# Antibody substitutions against DOPA 4,5-dioxygenase

The target, DOPA 4,5-dioxygenase from Dipodascaceae: MKDNKPGPNFNANFISYDIHTYYNQNYEGSRQEAKALYDKLVEDFSDEIAKGELNVYDLVDEPAGIHPIGMWEIDFKSPELFSRLVPWYQWNHGNLSVLVHPFSSKGARADHTNHALWIGDRVNLIKDKL

The starting antibody Fv: VH: QVQLVQSGAEVKKPGSSVKVSCKASGGDFRLYTISWVRQAPGQGLEWMGGILPKYGNINYAQKFQGRVTITADESTSTAYMELSSLRSEDTAVYYCARVGNNPVKGFDIWGQGTMVTVSS VL: DIQMTQSPSTLSASVGDRVTITCRASRDIKILLAWYQQKPGKAPKLLIYLAKYLQSGVPSRFSGSGSGTEFTLTISSLQPDDFATYYCQQNYDLRTLTFGGGTKVEIK

The predicted pose of the binder on its target:
């Protein structure tokens, strides 16, 4: 999880954004697609990663916390990156579901429900852990 | 600044087990993979496995599957590596390492190493 | 497992020399490669990540290049502090990370 310290933010109440990519960890084709997207993101945004503007986390090959299937995630604080990343995912997500959500003062339940944007099919999160 | 501090050197008999600890300070312990890397005298670096504490997912190198157990305790920000059925060939320095704030950047934070000597 | 092959295994050089170390992956690892420096009795130190980006505090005489299966570490003008062993490491397959066998850079 990210700290609550401010950075260049989108609006007064949105501190940063998370983007999660979901895949079926029990189906090798799905995992390979998720890994391919991961690799492409790292290549396409390597400068932003090096500058510390974009954080990219390991694939998680099993359900964990609120995430009912495999996933990997990124986070960032820049509105500029939002304007580049969301279209990039819209173009490249293939068959994978992608959740775009803020980290906000309204809390995790709101951020993963009322504030959520889905690219592709929605995944049913384990909301009672929010 | 994130730091990793390991438990002290150990001398063990063949057939026993060793458990090395790796305490993290600074940063968010849960978000980054903690890996274990060993180096026998005069040899290269050998990855043993790693754990992502937040989600508890663990990967082991095939060579150590069945002999190594990696765990993490979020409440103390400490990772552990236990190697069982020790042999003289397991004499090595054992490092814990993690990526800093971005896993794709490799291991920028290393513990000081723990010498484990296996002898009769 | 992805095999990482470094060459040469040992390299003799003089202060001021340009030094090039190569690392070959057994499959395409994109840019997911790191380089480390290790001195006797010390933990490895990260030099380069994502094939070409210098870690903070690493002198600009170090550079990395490559993608796919072939990567190089270059020291443009070798300094006394640079006599050490260098390792490449793929972090493309995060389930089974592998290191190269190392390249020892010795004084000529």
């Amino acid at each position: 999880m990210k700290d609550n310290k401010p950075g260049p933010n989108f609006n007064a109440n949105f501190i940063s954004y998370d983007i999660h990519t979901y895949y079926n960890q029990n189906y090798e084709g799905s995992r390979q697609e998720a890994k391919a997207l991961y690799d492409k993101l790292v290549e396409d945004f390597s400068d932003e990663i090096a500058k510390g503007e974009l954080n990219v986390y390991d694939l998680v090959d099993e359900p964990a916390g609120i995430h009912p299937i495999g996933m990997w995630e990124i986070d960032f604080k820049s509105p500029e990156l939002f304007s580049r990343l969301v279209p990039w995912y819209q173009w490249n997500h293939g068959n994978l579901s992608v959740l775009v959500h803020p980290f906000s003062s309204k809390g995790a339940r709101a951020d993963h429900t009322n504030h959520a944007l889905w690219i592709g099919d929605r995944v049913n999160l384990i909301k009672d852990k929010l | 600044q994130v730091q990793l501090v390991q438990s002290g050197a150990e001398v063990k008999k063949p057939g026993s087990s060793v458990k090395v600890s790796c305490k993290a300070s600074g940063g968010d312990f849960r978000l980054y993979t903690i890996s274990w890397v060993r180096q026998a005298p005069g040899q290269g670096l050998e990855w043993m496995g790693g754990i992502l504490p937040k989600y508890g997912n663990i990967n082991y190198a095939q060579k150590f599957q069945g002999r190594v157990t990696i765990t993490a305790d979020e409440s103390t920000s400490t990772a552990y590596m236990e190697l069982s059925s020790l042999r003289s060939e397991d004499t090595a320095v054992y490092y814990c390492a993690r990526v800093g704030n971005n896993p794709v950047k490799g291991f920028d934070i290393w513990g000081q190493g723990t010498m484990v000597t296996v002898s009769s | 497992d992805i095999q990482m092959t470094q060459s040469p295994s040992t390299l003799s050089a003089s202060v001021g020399d340009r030094v090039t170390i190569t690392c070959r992956a057994s499959r395409d690892i994109k840019i997911l490669l790191a380089w480390y420096q290790q001195k006797p009795g010390k933990a490895p130190k990260l030099l380069i990540y994502l094939a070409k980006y210098l870690q903070s505090g690493v002198p600009s005489r170090f550079s990395g290049s490559g993608s796919g299966t072939e990567f190089t570490l270059t020291i443009s003008s070798l300094q006394p502090d640079d006599f050490a062993t260098y390792y490449c490491q793929q972090n493309y397959d995060l389930r089974t990370l592998t290191f190269g066998g190392g390249t020892k850079v010795e004084i000529k």

The site combines a helical stretch from Arg31 to Ala50, where acidic residues surround Tyr38 and Val42, with a strand and loop from Asn55 to Asp61 and a patch around Met71 and Glu73.

Antibody residues are marked heavy or light, unmarked residues are the target's, and numbering is sequential along each chain. All structures and outcomes here are computed predictions, not experimental measurements.

## Loops facing the strand and helices

Q: What comes of changing heavy leucine 31 to lysine, heavy asparagine 101 to proline and light leucine 94 to glutamine? The originals rest on Met1, graze Asn55 and lie against Asp58, respectively.

A: The mutant ranks better and becomes the running best. Light Gln94 hydrogen-bonds to the Leu59 backbone, both new heavy residues brush Tyr57, and heavy Lys54 and heavy Tyr55 gain bonds to Glu73. An amide probably suits this acidic loop better than leucine, though no substitution is isolated.

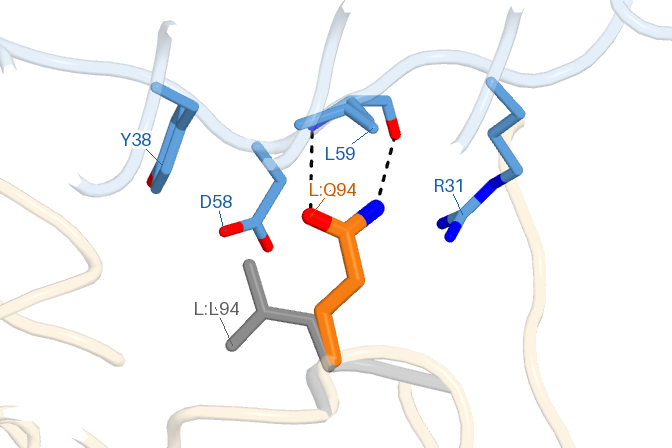
Light leucine 94 (gray) to glutamine (orange), with target Asp58 and Leu59 in blue. Throughout, dashed lines are the polar contacts of just the one model drawn; the description keeps to bonds found in a majority of the models.

Q: What about heavy glycine 100 to proline, heavy lysine 105 to arginine and light arginine 95 to serine? The glycine has no stable contact, the lysine bonds to the Ile49 and Ala50 backbones, and light Arg95 pairs with Asp61 beside the like-charged Arg31.

A: These are expected to hurt. Heavy Arg105 keeps only the Ile49 bond, and the Asp61 salt bridge disappears. Those losses may contribute, or proline may constrain its loop.

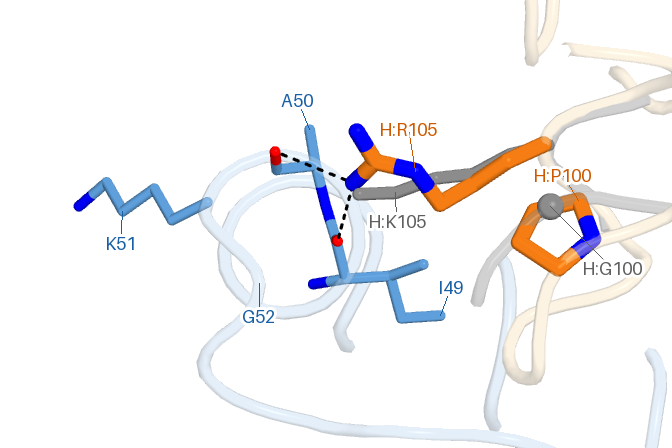
Heavy lysine 105 to arginine and heavy glycine 100 to proline, with Ile49 and Ala50.

Q: How do heavy valine 104 to alanine, light leucine 32 to phenylalanine and light leucine 50 to isoleucine fare? The valine sits against Tyr38, and both leucines skim the helix around Val42.

A: The ranking hardly moves, so the running best stays. Light Phe32 covers Tyr38, Asp39 and Val42, while heavy Ala104 loses Tyr38. Gain and loss may cancel.

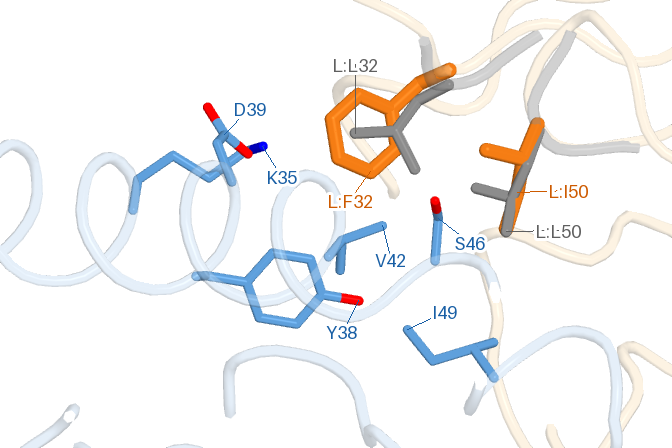
Light leucine 32 to phenylalanine and light leucine 50 to isoleucine, with Tyr38, Val42 and Ser46.

Q: What follows from heavy lysine 31 to histidine, heavy valine 104 to leucine, light tyrosine 49 to valine and light arginine 95 to asparagine? In order, the originals brush Tyr57, meet Tyr38, bond to the Ala50 backbone and pair with Asp61.

A: The mutant ranks worse. Heavy Leu104 shifts to Val42, Ile49 and Val56, and the other three lose contact. The added hydrophobic packing apparently fails to compensate.

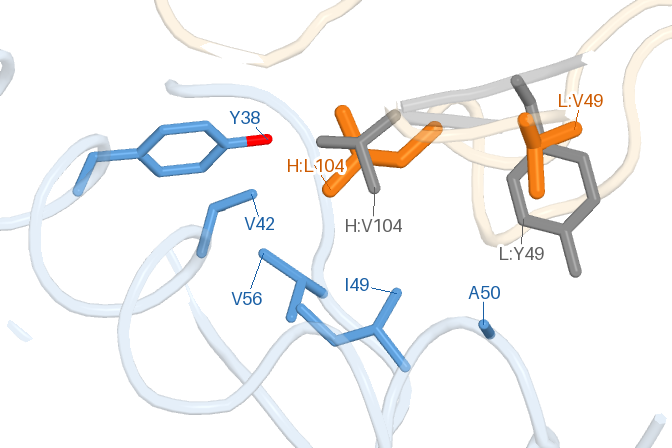
Heavy valine 104 to leucine and light tyrosine 49 to valine, with Tyr38, Val42 and Ala50.

Q: And light leucine 32 to isoleucine, light tyrosine 53 to phenylalanine and light tyrosine 92 to valine? The leucine grazes the helix, light Tyr53 hydrogen-bonds to Ser46 and Asp47, and light Tyr92 to Asp39 and Lys35.

A: The set is predicted to be harmful. Light Ile32 meets Val42, light Phe53 retains packing without hydrogen bonds, and light Val92 keeps only its backbone bond to Lys35. Losing both hydroxyls and a ring may cost too much.

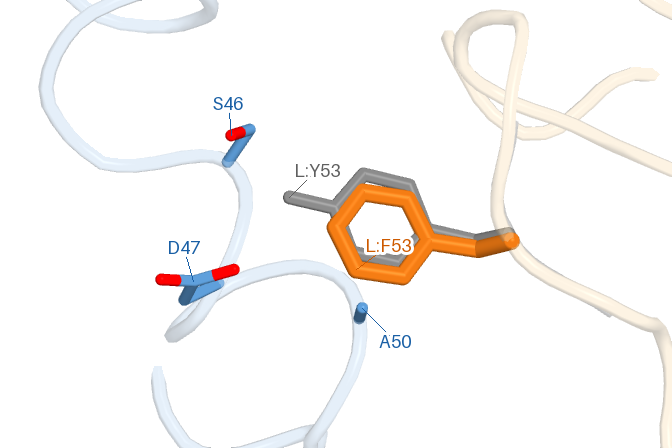
Light tyrosine 53 to phenylalanine, with Ser46, Asp47 and Ala50.

## Polar contacts across the site

Q: What happens with heavy threonine 33 to valine, light tyrosine 49 to proline, light leucine 50 to arginine and light arginine 95 to glycine? The originals graze Asp58, hold Ala50, skim Val42 and pair with Asp61.

A: This ranks far worse. No reliable bound structure emerges, so contacts cannot explain why. A framework proline might distort the light chain.

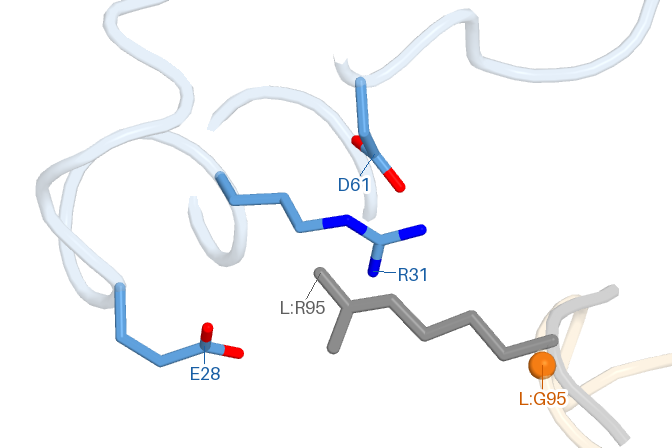
Light arginine 95 to glycine, overlaid on the earlier pose, with Arg31 and Asp61.

Q: What of heavy threonine 33 to asparagine, heavy asparagine 102 to serine, light lysine 30 to leucine and light arginine 95 to glycine? Heavy Asn102 hydrogen-bonds to Asn55 and the Leu54 and Val56 backbones. The threonine grazes Asp58, the lysine meets Asp39 and Glu43, and the arginine pairs with Asp61.

A: Together they are expected to hurt. Heavy Ser102 retains just the Val56 bond, and the salt bridge goes. Serine is probably too short to reproduce the amide's network.

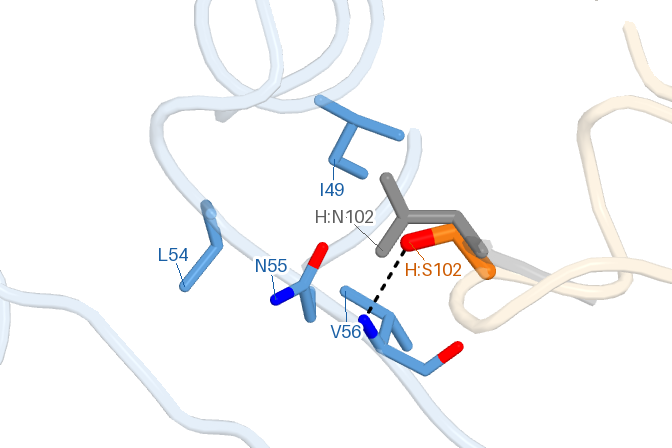
Heavy asparagine 102 to serine, with Leu54, Asn55 and Val56.

Q: How do heavy leucine 52 to methionine, heavy lysine 54 to asparagine and heavy lysine 105 to tyrosine compare? The originals brush Val60, pair with Glu73, and bond to Ile49 and Ala50.

A: They rank worse. Heavy Met52 settles against Val60, but heavy Asn54 loses Glu73 and heavy Tyr105 loses Ala50. Removing the positive charge opposite Glu73 is a plausible cause.

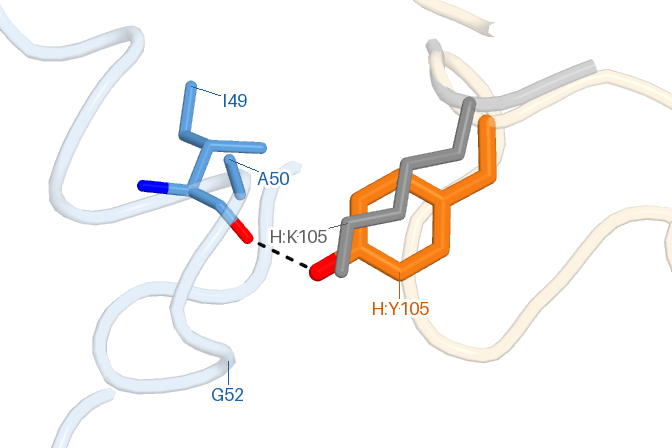
Heavy lysine 105 to tyrosine, with Ile49 and Ala50.

Q: What results from heavy lysine 105 to leucine, light isoleucine 31 to tryptophan, light tyrosine 53 to serine and light arginine 95 to tryptophan? Their partners include Ile49, Glu43, Asp47 and Asp61, respectively.

A: The combination is predicted to be very harmful, and the antibody cannot be placed with confidence. Two tryptophans might crowd the interface, but no contacts are available to check.

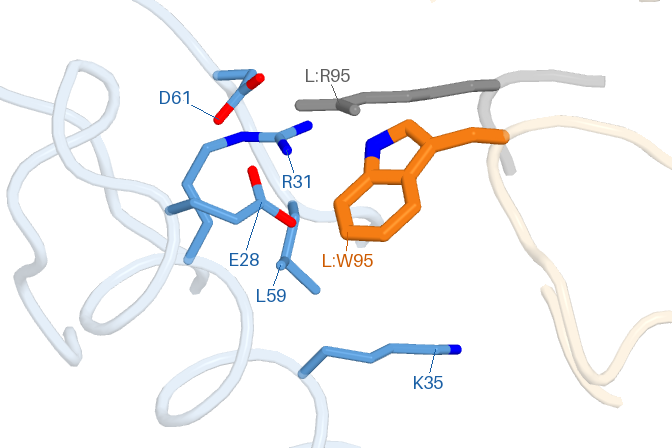
Light arginine 95 to tryptophan, overlaid on the earlier pose, with Arg31, Lys35 and Asp61.

## Around Tyr38 and Tyr57

Q: What about heavy lysine 105 to arginine, light leucine 32 to phenylalanine, light tyrosine 92 to phenylalanine and light threonine 96 to alanine? The lysine holds Ile49 and Ala50, the leucine skims the helix, the tyrosine bonds to Lys35 and Asp39, and the threonine has no lasting partner.

A: This mutant ranks better, and all four substitutions carry forward. Light Phe32 spreads over Tyr38, Asp39 and Val42, this time with heavy Val104 still against Tyr38. That fuller packing may outweigh the lost bonds to Ala50 and Asp39, though the credit cannot be divided.

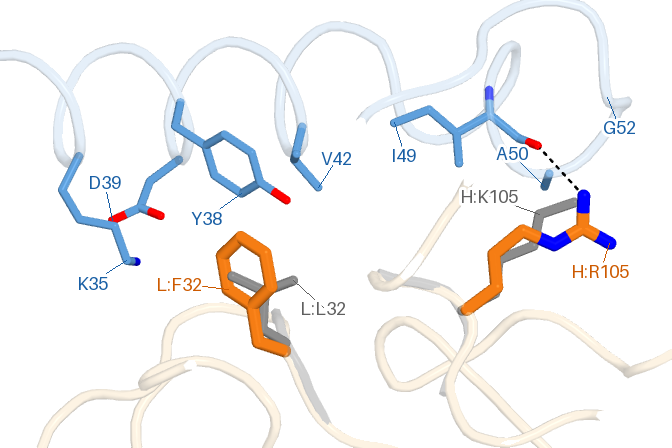
Heavy lysine 105 to arginine and light leucine 32 to phenylalanine, with Tyr38, Val42 and Ile49.

Q: How do heavy proline 53 to isoleucine, heavy proline 101 to glycine, heavy proline 103 to threonine and light phenylalanine 32 to tyrosine fare? The first proline lacks a partner, the others lie against Tyr57, and the phenylalanine covers the helix.

A: They are predicted to be harmless, but are not kept. Heavy Thr103 adds hydrogen bonds to Val56 and Asp58, and light Tyr32 to Asp39. Greater loop flexibility may offset these.

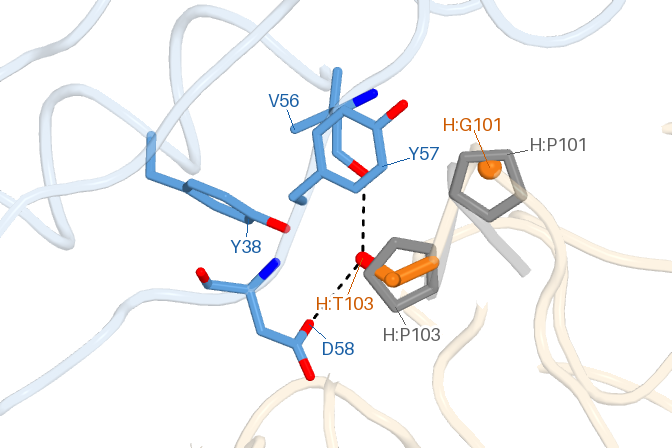
Heavy proline 103 to threonine and heavy proline 101 to glycine, with Val56, Tyr57 and Asp58.

Q: And heavy asparagine 57 to serine, heavy isoleucine 58 to threonine and heavy proline 103 to threonine? The asparagine brushes the Val60 loop, the isoleucine has no stable contact, and the proline meets Tyr57 and Asp58.

A: The mutant ranks about level, leaving the running best unchanged. Heavy Thr103 swaps packing for a hydrogen bond to Asp58, seemingly an even trade.

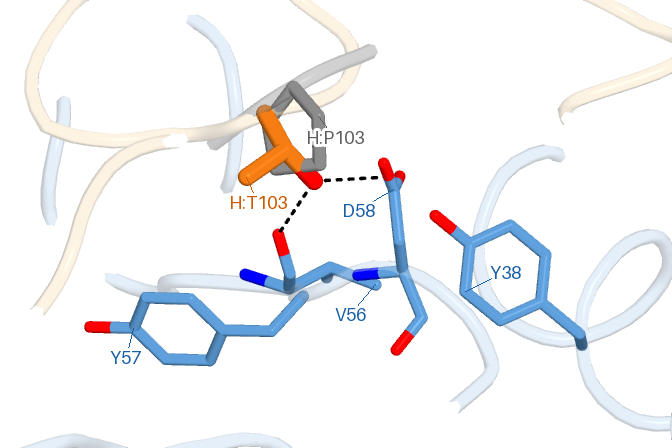
Heavy proline 103 to threonine, with Tyr57 and Asp58.

## The helical face and neighbouring strand

Q: What follows from light isoleucine 31 to valine, light phenylalanine 32 to methionine and light phenylalanine 92 to threonine? The originals contact Glu43, the Tyr38 patch and Lys35.

A: These are expected to hurt. Light Thr92 adds a bond to Lys35, but light Met32 misses Tyr38 and light Val31 hardly reaches Glu43. Thinner packing along the helix is the likely cost.

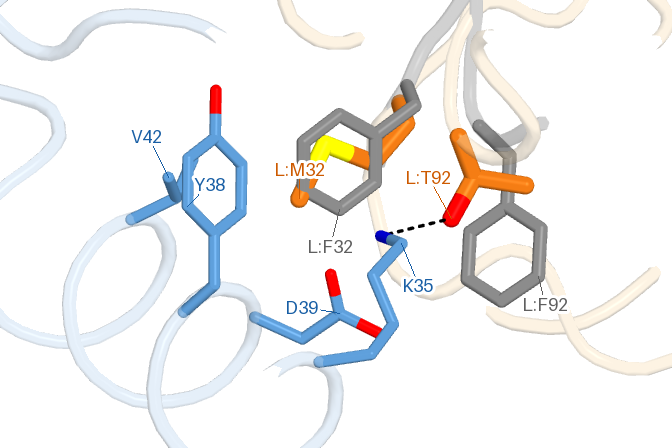
Light phenylalanine 32 to methionine and light phenylalanine 92 to threonine, with Lys35, Tyr38 and Val42.

Q: What of heavy arginine 105 to leucine, light tyrosine 49 to glycine, light tyrosine 53 to alanine and light arginine 95 to threonine? In order, their bonding partners include Ile49, Ala50, Asp47 and Asp61.

A: Little change is predicted, and the running best stands. All those bonds vanish, although heavy Leu105 still lies against Ile49. A new salt bridge from light Lys30 to Asp39 may compensate, but the contacts do not fully explain this tolerance.

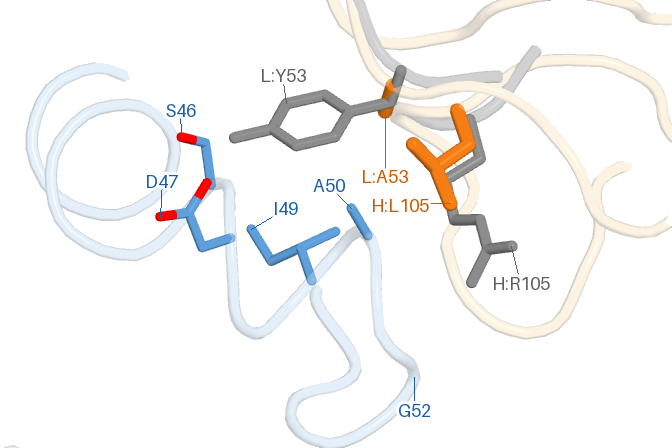
Light tyrosine 53 to alanine and heavy arginine 105 to leucine, with Ser46, Asp47 and Ile49.

Q: What comes of heavy threonine 33 to asparagine, heavy proline 101 to glycine, heavy proline 103 to aspartate and light leucine 50 to isoleucine? The threonine grazes Asp58, the prolines together cover Tyr57 and Asp58, and the leucine meets Val42.

A: The mutant ranks far worse. Heavy Asn33 and heavy Asp103 gain hydrogen bonds, but the latter puts negative charge beside Asp58. Repulsion is the likely reason, since threonine here is tolerated even alongside heavy Gly101.

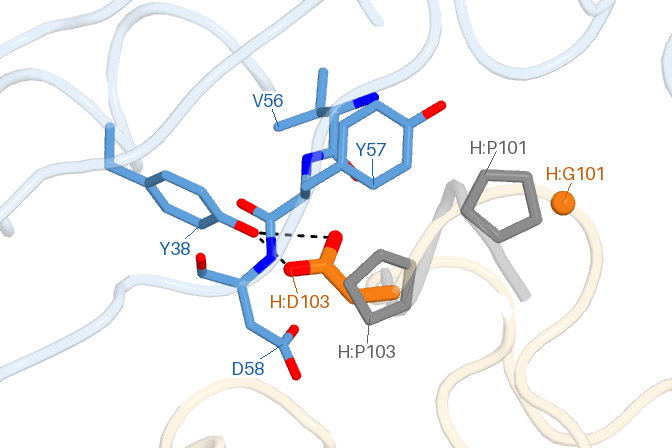
Heavy proline 103 to aspartate and heavy proline 101 to glycine, with Tyr57 and Asp58.

## The whole interface

The overall best design: VH: QVQLVQSGAEVKKPGSSVKVSCKASGGDFRKYTISWVRQAPGQGLEWMGGILPKYGNINYAQKFQGRVTITADESTSTAYMELSSLRSEDTAVYYCARVGPNPVRGFDIWGQGTMVTVSS VL: DIQMTQSPSTLSASVGDRVTITCRASRDIKIFLAWYQQKPGKAPKLLIYLAKYLQSGVPSRFSGSGSGTEFTLTISSLQPDDFATYYCQQNFDQRALTFGGGTKVEIK

It ranks better than the start and has a confidently predicted interface. It carries Lys31, Pro101 and Arg105 on the heavy chain, and Phe32, Phe92, Gln94 and Ala96 on the light.

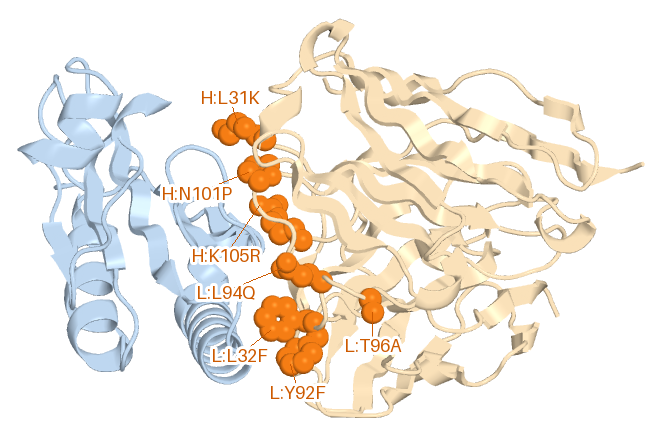
The final complex, with the target pale blue, the antibody pale orange and changed side chains as orange spheres.

Along the helix, the predictions favor aromatic rings at light 32 and light 92, supported by the hydrophobic light Ile31 and heavy Val104. On the strand and loop, they favor amides at heavy 102 and light 94 that bond to the target backbone, and proline or threonine at heavy 103. Opposite Glu73, they favor a positive charge at heavy 54. All these preferences are inferred from grouped substitutions.

The bonds from heavy 105 and light 49, 53 and 95 appear dispensable in one combination, although most mutants that lose light Arg95 rank worse. The predictions argue against an acid beside Asp58 and against trading helix packing for an extra hydrogen bond. More tentatively, they disfavor proline at light 49 and paired tryptophans at light 31 and 95.